An arginine projecting from a strand, with a second arginine on a helix nearby, marks the site examined here on the FAD-binding FR-type domain-containing protein from Cytophagales. The binder is a nanobody, numbered sequentially rather than by an antibody scheme. All structures and binding effects described here are computed, and none has been measured.

Target sequence: MSRFHKLKIKHIARETPDCVRVTLDVPAELRETFRFTQGQYLTFRRQHNGEELRRSYSLCSSPLDGEWQVAIKKVPDGRFSTLAVENLRAGEELEVMPPAGHFHTALPAANAT

Starting nanobody: QVKLEESGGGSVQTGGSLRLTCAASGRIVKIIDMGWFRQAPGKEREFVSGIRWADGRTGYADSVKGRFTISRDNAKNTVDLQMNSLKPEDTAIYYCAAEIMLEEDGEPYPEKYWGQGTQVTVSS

Predicted starting complex, target first:
């Protein structure tokens, strides 16, 4: 069962004036949990004025490179994307759910939990 | 709101074929994946087949490989499941399932949806 983990931001690169690429620091004990295939996404949560926001962004790094990167584009009045583009910095933490977004096509479901 | 609607179920004799269709409608930003699960009486719901929307990759449960084929129509937001060489053990309620990206504040978040199910009955 997936849950949110606190991960530090390893690096933030500005790709355009309104888009950042965020690299997460996934510690060794979470690397199996955060293993992904091409096309999966990460889900982030954040409290904002007493409301929990959840937002998802596609992983844009190769699984083979051992990097967890998402691209976030600022949208007008976007609460999460504005924070990401204007305020997030390396060393800060984000609450991140492990990668998701594909049916598991080879799983026989028999007695697995 | 998003809705999944199945069609194409029914009764057929062993060795026959059926084609199921699922259509996704409503406020959809992007389909992440769509596919089919089934539930026979007294059994747990099990995965049958799915398709990843971004690149069209497909997957199948071992019990249906070689007999069932999933396909999609991007323009209509539909998936079809062609079921050939049907056996009595394929008798079940077949459910469409999808993970669909929605928006809040113009920002993306995913949700999962299930259809109402369609009965498939295969007699000897």
């Amino acid at each position: 069962m997936s849950r949110f983990h606190k991960l530090k931001i390893k690096h933030i690169a500005r790709e355009t004036p309104d888009c950042v690429r965020v690299t997460l620091d996934v510690p060794a004990e979470l690397r199996e949990t955060f293993r992904f295939t091409q096309g999966q996404y990460l889900t982030f949560r954040r409290q904002h004025n007493g409301e929990e926001l959840r937002r998802s962004y596609s992983l844009c790094s190769s699984p083979l490179d051992g990097e967890w990167q998402v691209a976030i584009k600022k949208v007008p009045d976007g609460r999460f994307s504005t924070l990401a583009v204007e305020n997030l910095r390396a060393g800060e933490e984000l609450e991140v759910m492990p990668p998701a977004g594909h049916f598991h096509t080879a799983l026989p479901a028999a007695n697995a939990t | 709101q998003v809705k999944l609607e199945e069609s194409g179920g029914g009764s057929v004799q062993t060795g026959g074929s059926l084609r199921l269709t699922c259509a996704a409608s409503g406020r959809i930003v992007k389909i992440i994946d769509m596919g089919w699960f089934r539930q026979a009486p007294g059994k747990e719901r099990e995965f049958v087949s799915g398709i990843r929307w971004a690149d069209g990759r497909t997957g199948y449960a071992d019990s249906v490989k070689g007999r069932f084929t999933i396909s999609r129509d991007n323009a209509k937001n539909t998936v079809d499941l062609q079921m050939n060489s049907l056996k009595p053990e394929d008798t079940a309620i077949y459910y469409c399932a999808a993970e669909i990206m929605l928006e809040e504040d113009g920002e993306p978040y995913p949700e999962k949806y299930w259809g109402q199910g369609t009965q498939v009955t295969v007699s000897s």

The two arginines are R55 and R79 of the target. The nanobody's CDR3 reaches them and the target's Y41 and S56, while CDR1, CDR2 and the framework meet the target loop carrying H102 and F103. Mutations always refer to the binder, and each mutant is compared with the template, the best design so far.

The first mutant, E99M/Y109Q, replaces a glutamate that hydrogen-bonds to target Y41 and a tyrosine that grazes target R54 and S56, both in CDR3. Its predicted affinity stands below that of the template. No reliable pose emerges, and the two mutations cannot be weighed separately.

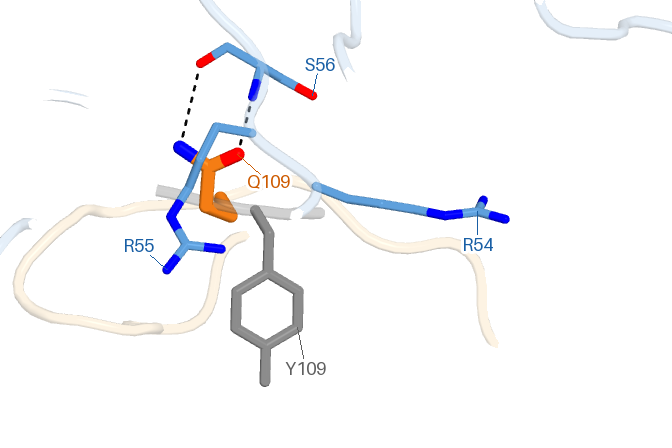
Y109Q beside target R54, R55 and S56, with the old side chain in gray, the new one in orange and target residues in blue. The close-ups each come from a single predicted structure, whose polar contacts are dashed; some don't hold up in repeat predictions, and the text doesn't count them.

E107Y removes a CDR3 glutamate that forms a salt bridge with target R55 and hydrogen-bonds to the target backbone at R79, F80 and S81, as well as to the S81 side chain. The computed verdict is far worse, and the complex has no dependable geometry. Backbone amides at the start of a helix suit a carboxylate, which a bulky, neutral ring probably cannot replace.

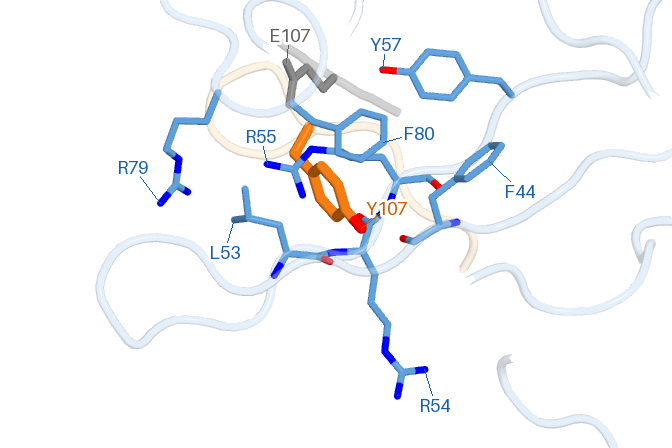
E107Y laid onto the earlier design's pose, near target R55, Y57, R79 and F80.

I32R/E107Q changes the same glutamate along with a CDR1 isoleucine resting against target Y41 and G101. With both in place, the binder is predicted to underperform the template by a wide margin, and its placement is uncertain. Glutamine keeps the shape of glutamate without its charge, so the charge may matter, although R32 could also be responsible.

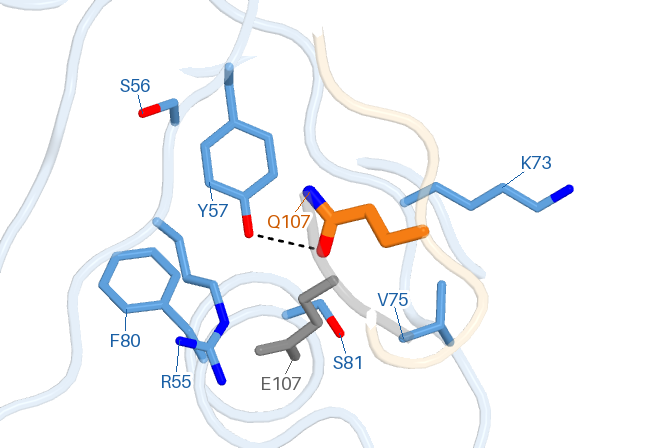
E107Q among target R55, V75, F80 and S81.

E104L replaces a CDR3 glutamate that pairs with target R55 and R79 but also lies near the like-charged target E51. On this prediction, binding would be weaker. Although no pose can be trusted, the salt bridges seem to be worth more than relief from the repulsion.

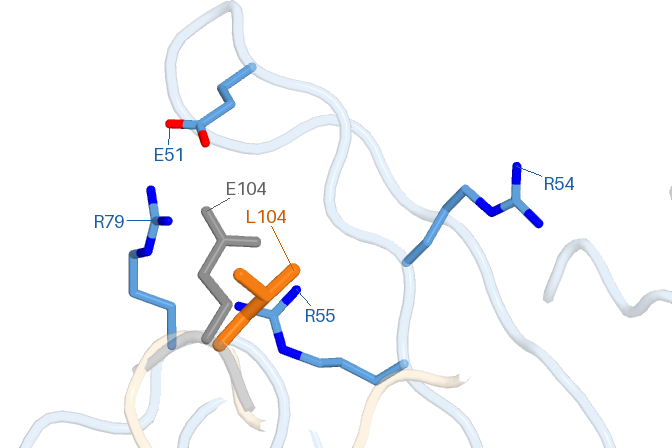
E104L with target E51, R54, R55 and R79.

D105I/E107Y removes the helix-binding glutamate together with a CDR3 aspartate that also bridges to target R55 and R79. Modelled binding is greatly diminished, with no settled pose. Since E107Y alone does comparable harm, the importance of D105 remains unresolved.

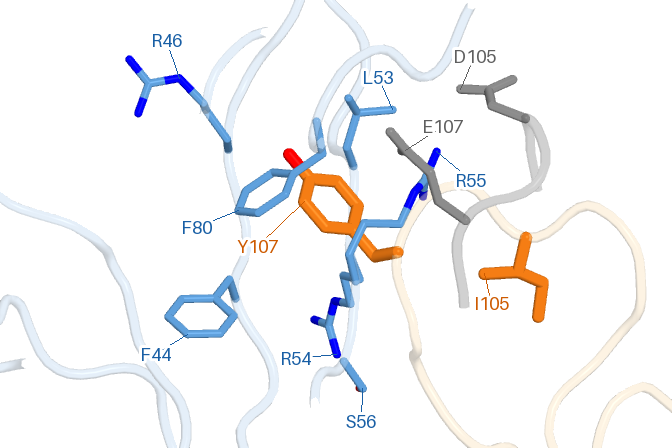
D105I/E107Y laid onto the earlier design's pose, near target R54, R55, S56 and F80.

G59R/Y109D alters a CDR2 glycine with no persistent target contact and the tyrosine at the edge of target R54 and S56. Predicted binding is sharply reduced. The binder cannot be placed with confidence, and either new charge might be the cause.

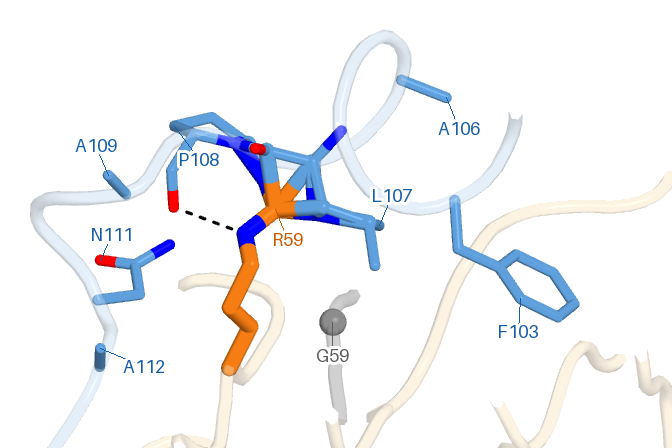
G59R near target F103, A106, L107 and P108.

Y109G removes that lightly touching tyrosine side chain on its own. Expected affinity falls far below that of the template, again without a credible pose. The sparse contacts do not explain so large a loss; the ring may support the shape of CDR3, or glycine may leave the loop too flexible.

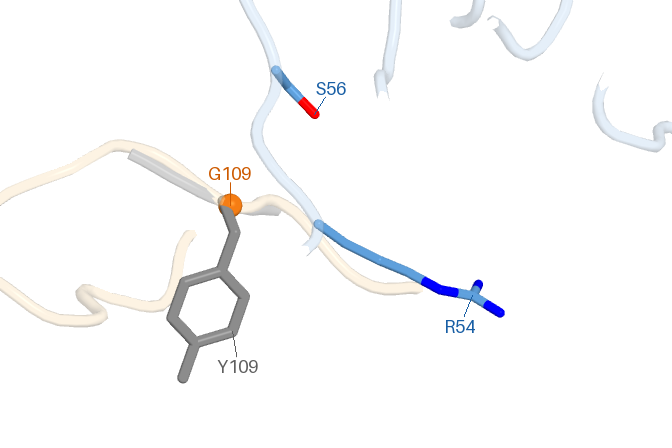
Y109G beside target R54 and S56.

K112E reverses the charge of a CDR3 lysine that has no lasting contact with the target. The computed call is far better, and this mutant becomes the template. In a shifted pose, E112 lies along target A100, G101 and H102, hydrogen-bonding to the backbone of the last two and to the histidine side chain. Binder D105 gains a hydrogen bond to the target R79 backbone, while binder I32 and D33 lose contacts. The gain plausibly comes from offering the target loop a hydrogen-bond acceptor, which the lysine side chain cannot be.

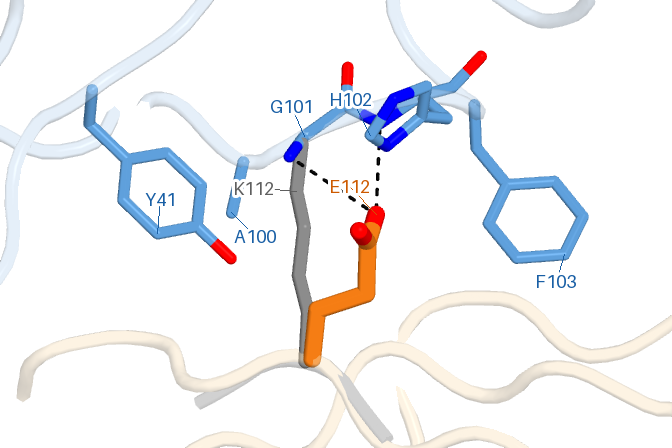
K112E with target A100, G101, H102 and F103, the old binder laid onto the new pose.

E99Y replaces a glutamate that now only brushes target Y41, G101 and F103. With tyrosine in place, the binder is predicted to fall far short of the template. The ring meets target M97 and G101, the pose moves, and binder D105 loses its hydrogen bond to the target R79 backbone. In this setting, the ring may fit only by displacing the binder.

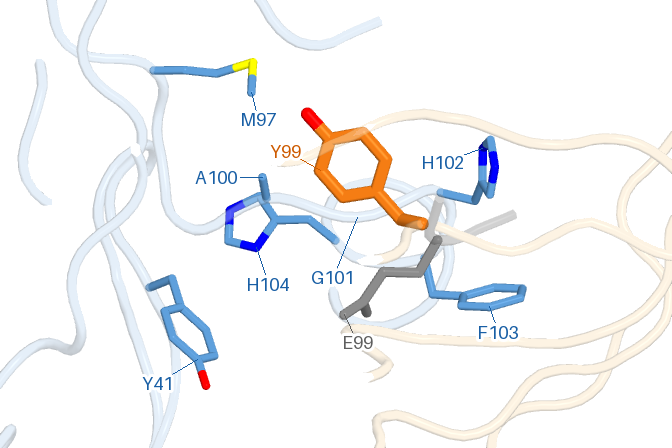
E99Y with target Y41, M97, G101 and F103.

E104H changes the glutamate that, in this template, rests against target R55 and pairs with target R79. The prediction is for weaker binding. Histidine touches target L53 instead and makes no salt bridge, suggesting, as with leucine, that this position needs a negative charge.

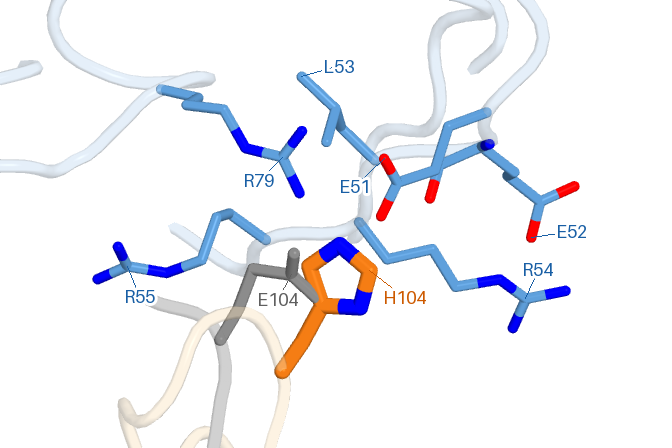
E104H with target E51, L53, R55 and R79.

K30R/E112D exchanges a CDR1 lysine lacking steady target contact and shortens the glutamate bound to the target's G101 and H102. Modelled binding is severely diminished. The pose shifts, and neither new residue holds a contact. Aspartate may be too short to reach the loop, though an effect of R30 is not excluded.

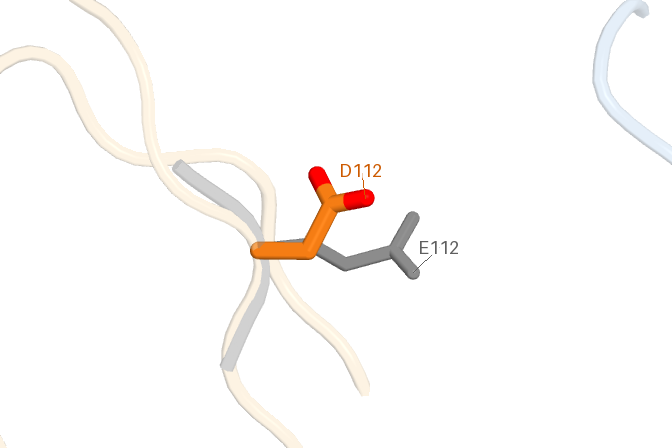
E112D, with the old binder laid onto the new pose and no target residue close enough to be drawn.

E99Y/P110I combines the tyrosine substitution, at the glutamate skirting target Y41, G101 and F103, with replacement of a CDR3 proline that contacts target Y41 and hydrogen-bonds to target S56 through its backbone. Predicted binding improves, and the pair is carried forward in a new template. The pose shifts, with Y99 now lying along the target loop from A100 to F103. I110 keeps the proline's contacts and adds target A100, while binder D33 regains a hydrogen bond to the target F103 backbone. Because E99Y alone is harmful, isoleucine may allow the ring a better seat, but P110I is not tested by itself.

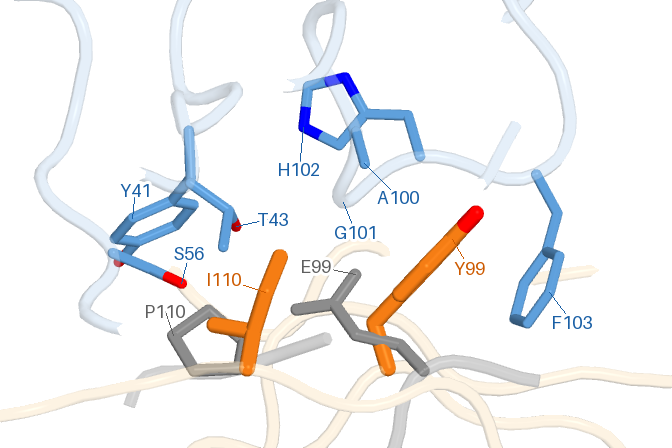
E99Y/P110I with target Y41, S56, A100, G101, H102 and F103.

P108E/I110F replaces that isoleucine, set against target Y41, S56 and A100, and a CDR3 proline that touches target Y57 and pairs backbone to backbone with target S56. Computed affinity stands below that of the template. E108 keeps the backbone bond but loses target Y57, whereas F110 retains the isoleucine's contacts and adds target G101. The extra contact evidently does not make up for what is lost.

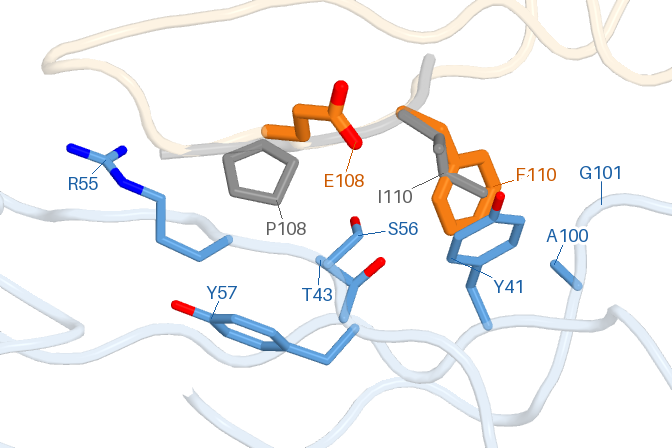
P108E/I110F with target Y41, S56, Y57, A100 and G101.

P108E alone changes only the proline beside target S56 and Y57. The predicted verdict is worse. The backbone bond again survives without the Y57 contact, and binder R52 loses its hold on target H104 and L107. Proline probably supplies both a nonpolar surface and a stiffer loop. This mutation could account for the preceding result, leaving the effect of F110 unclear.

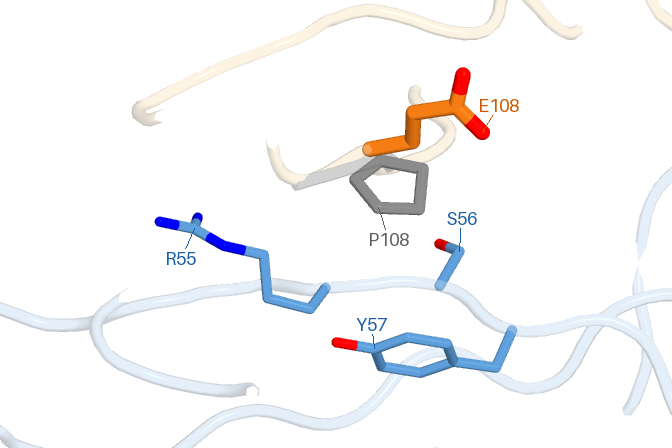
P108E with target R55, S56 and Y57.

E104D shortens the glutamate that bridges to target R55 and R79 close to target E51. With it in place, the binder is expected roughly to match the template, which is retained. Aspartate preserves both salt bridges and adds a backbone hydrogen bond with target R55, so charge appears to matter more than length here.

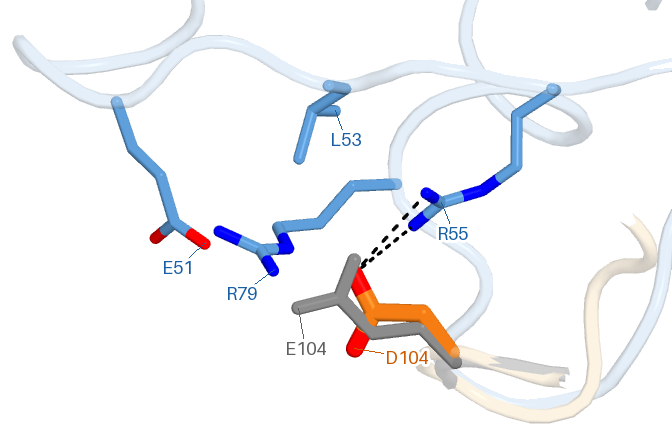
E104D with target E51, R55 and R79.

Y99K replaces the ring that spans target A100 to F103. On this prediction, binding would weaken. Lysine touches only target F103, and binder D33 loses its contact with target H102 and its bond to the F103 backbone. A slender, charged chain probably covers this loop less well than a tyrosine seated beside I110.

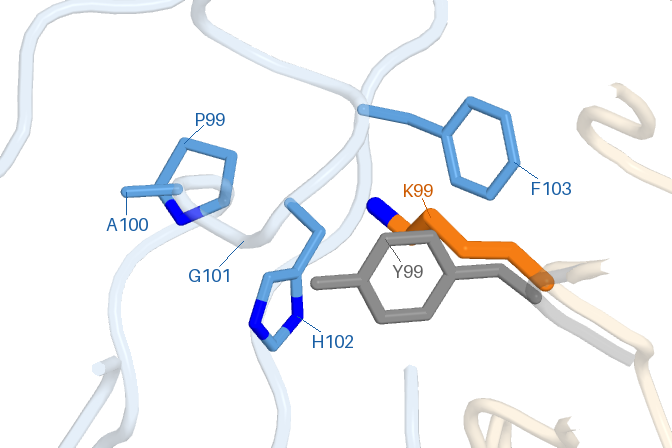
Y99K with target A100, G101, H102 and F103.

The best design overall is therefore E99Y/P110I/K112E, which has a confidently modelled interface and is predicted to bind far better than the starting nanobody.

Final sequence: QVKLEESGGGSVQTGGSLRLTCAASGRIVKIIDMGWFRQAPGKEREFVSGIRWADGRTGYADSVKGRFTISRDNAKNTVDLQMNSLKPEDTAIYYCAAYIMLEEDGEPYIEEYWGQGTQVTVSS

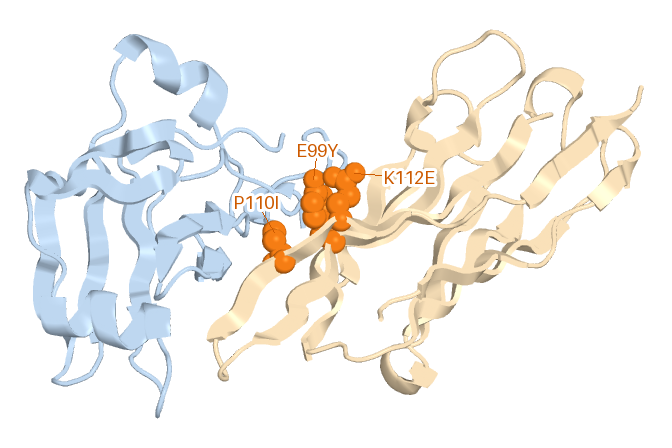
The whole final complex, with the target in pale blue, the binder in pale orange and side chains that differ from the start as orange spheres.

The predictions favor a binder that brings acidic side chains to the target's R55 and R79. Binder position 107 calls for glutamate, which also engages the target helix at R79 to S81, while position 104 accepts either acid. D105 joins these salt bridges, although its own contribution is not isolated. Along target S56 and Y57, the favored binder keeps proline at 108 and tyrosine at 109, despite the tyrosine's modest contacts.

At the target's A100 to F103 loop, the predictions favor glutamate at binder position 112, though in the final pose it only rests against target F103, without its earlier hydrogen bonds. They also favor tyrosine at 99 when accompanied by isoleucine at 110, which covers target Y41 and A100. They argue against neutral replacements at 104 and 107, glutamate at 108, glycine at 109, lysine at 99 or 112, and tyrosine at 99 while 110 remains proline.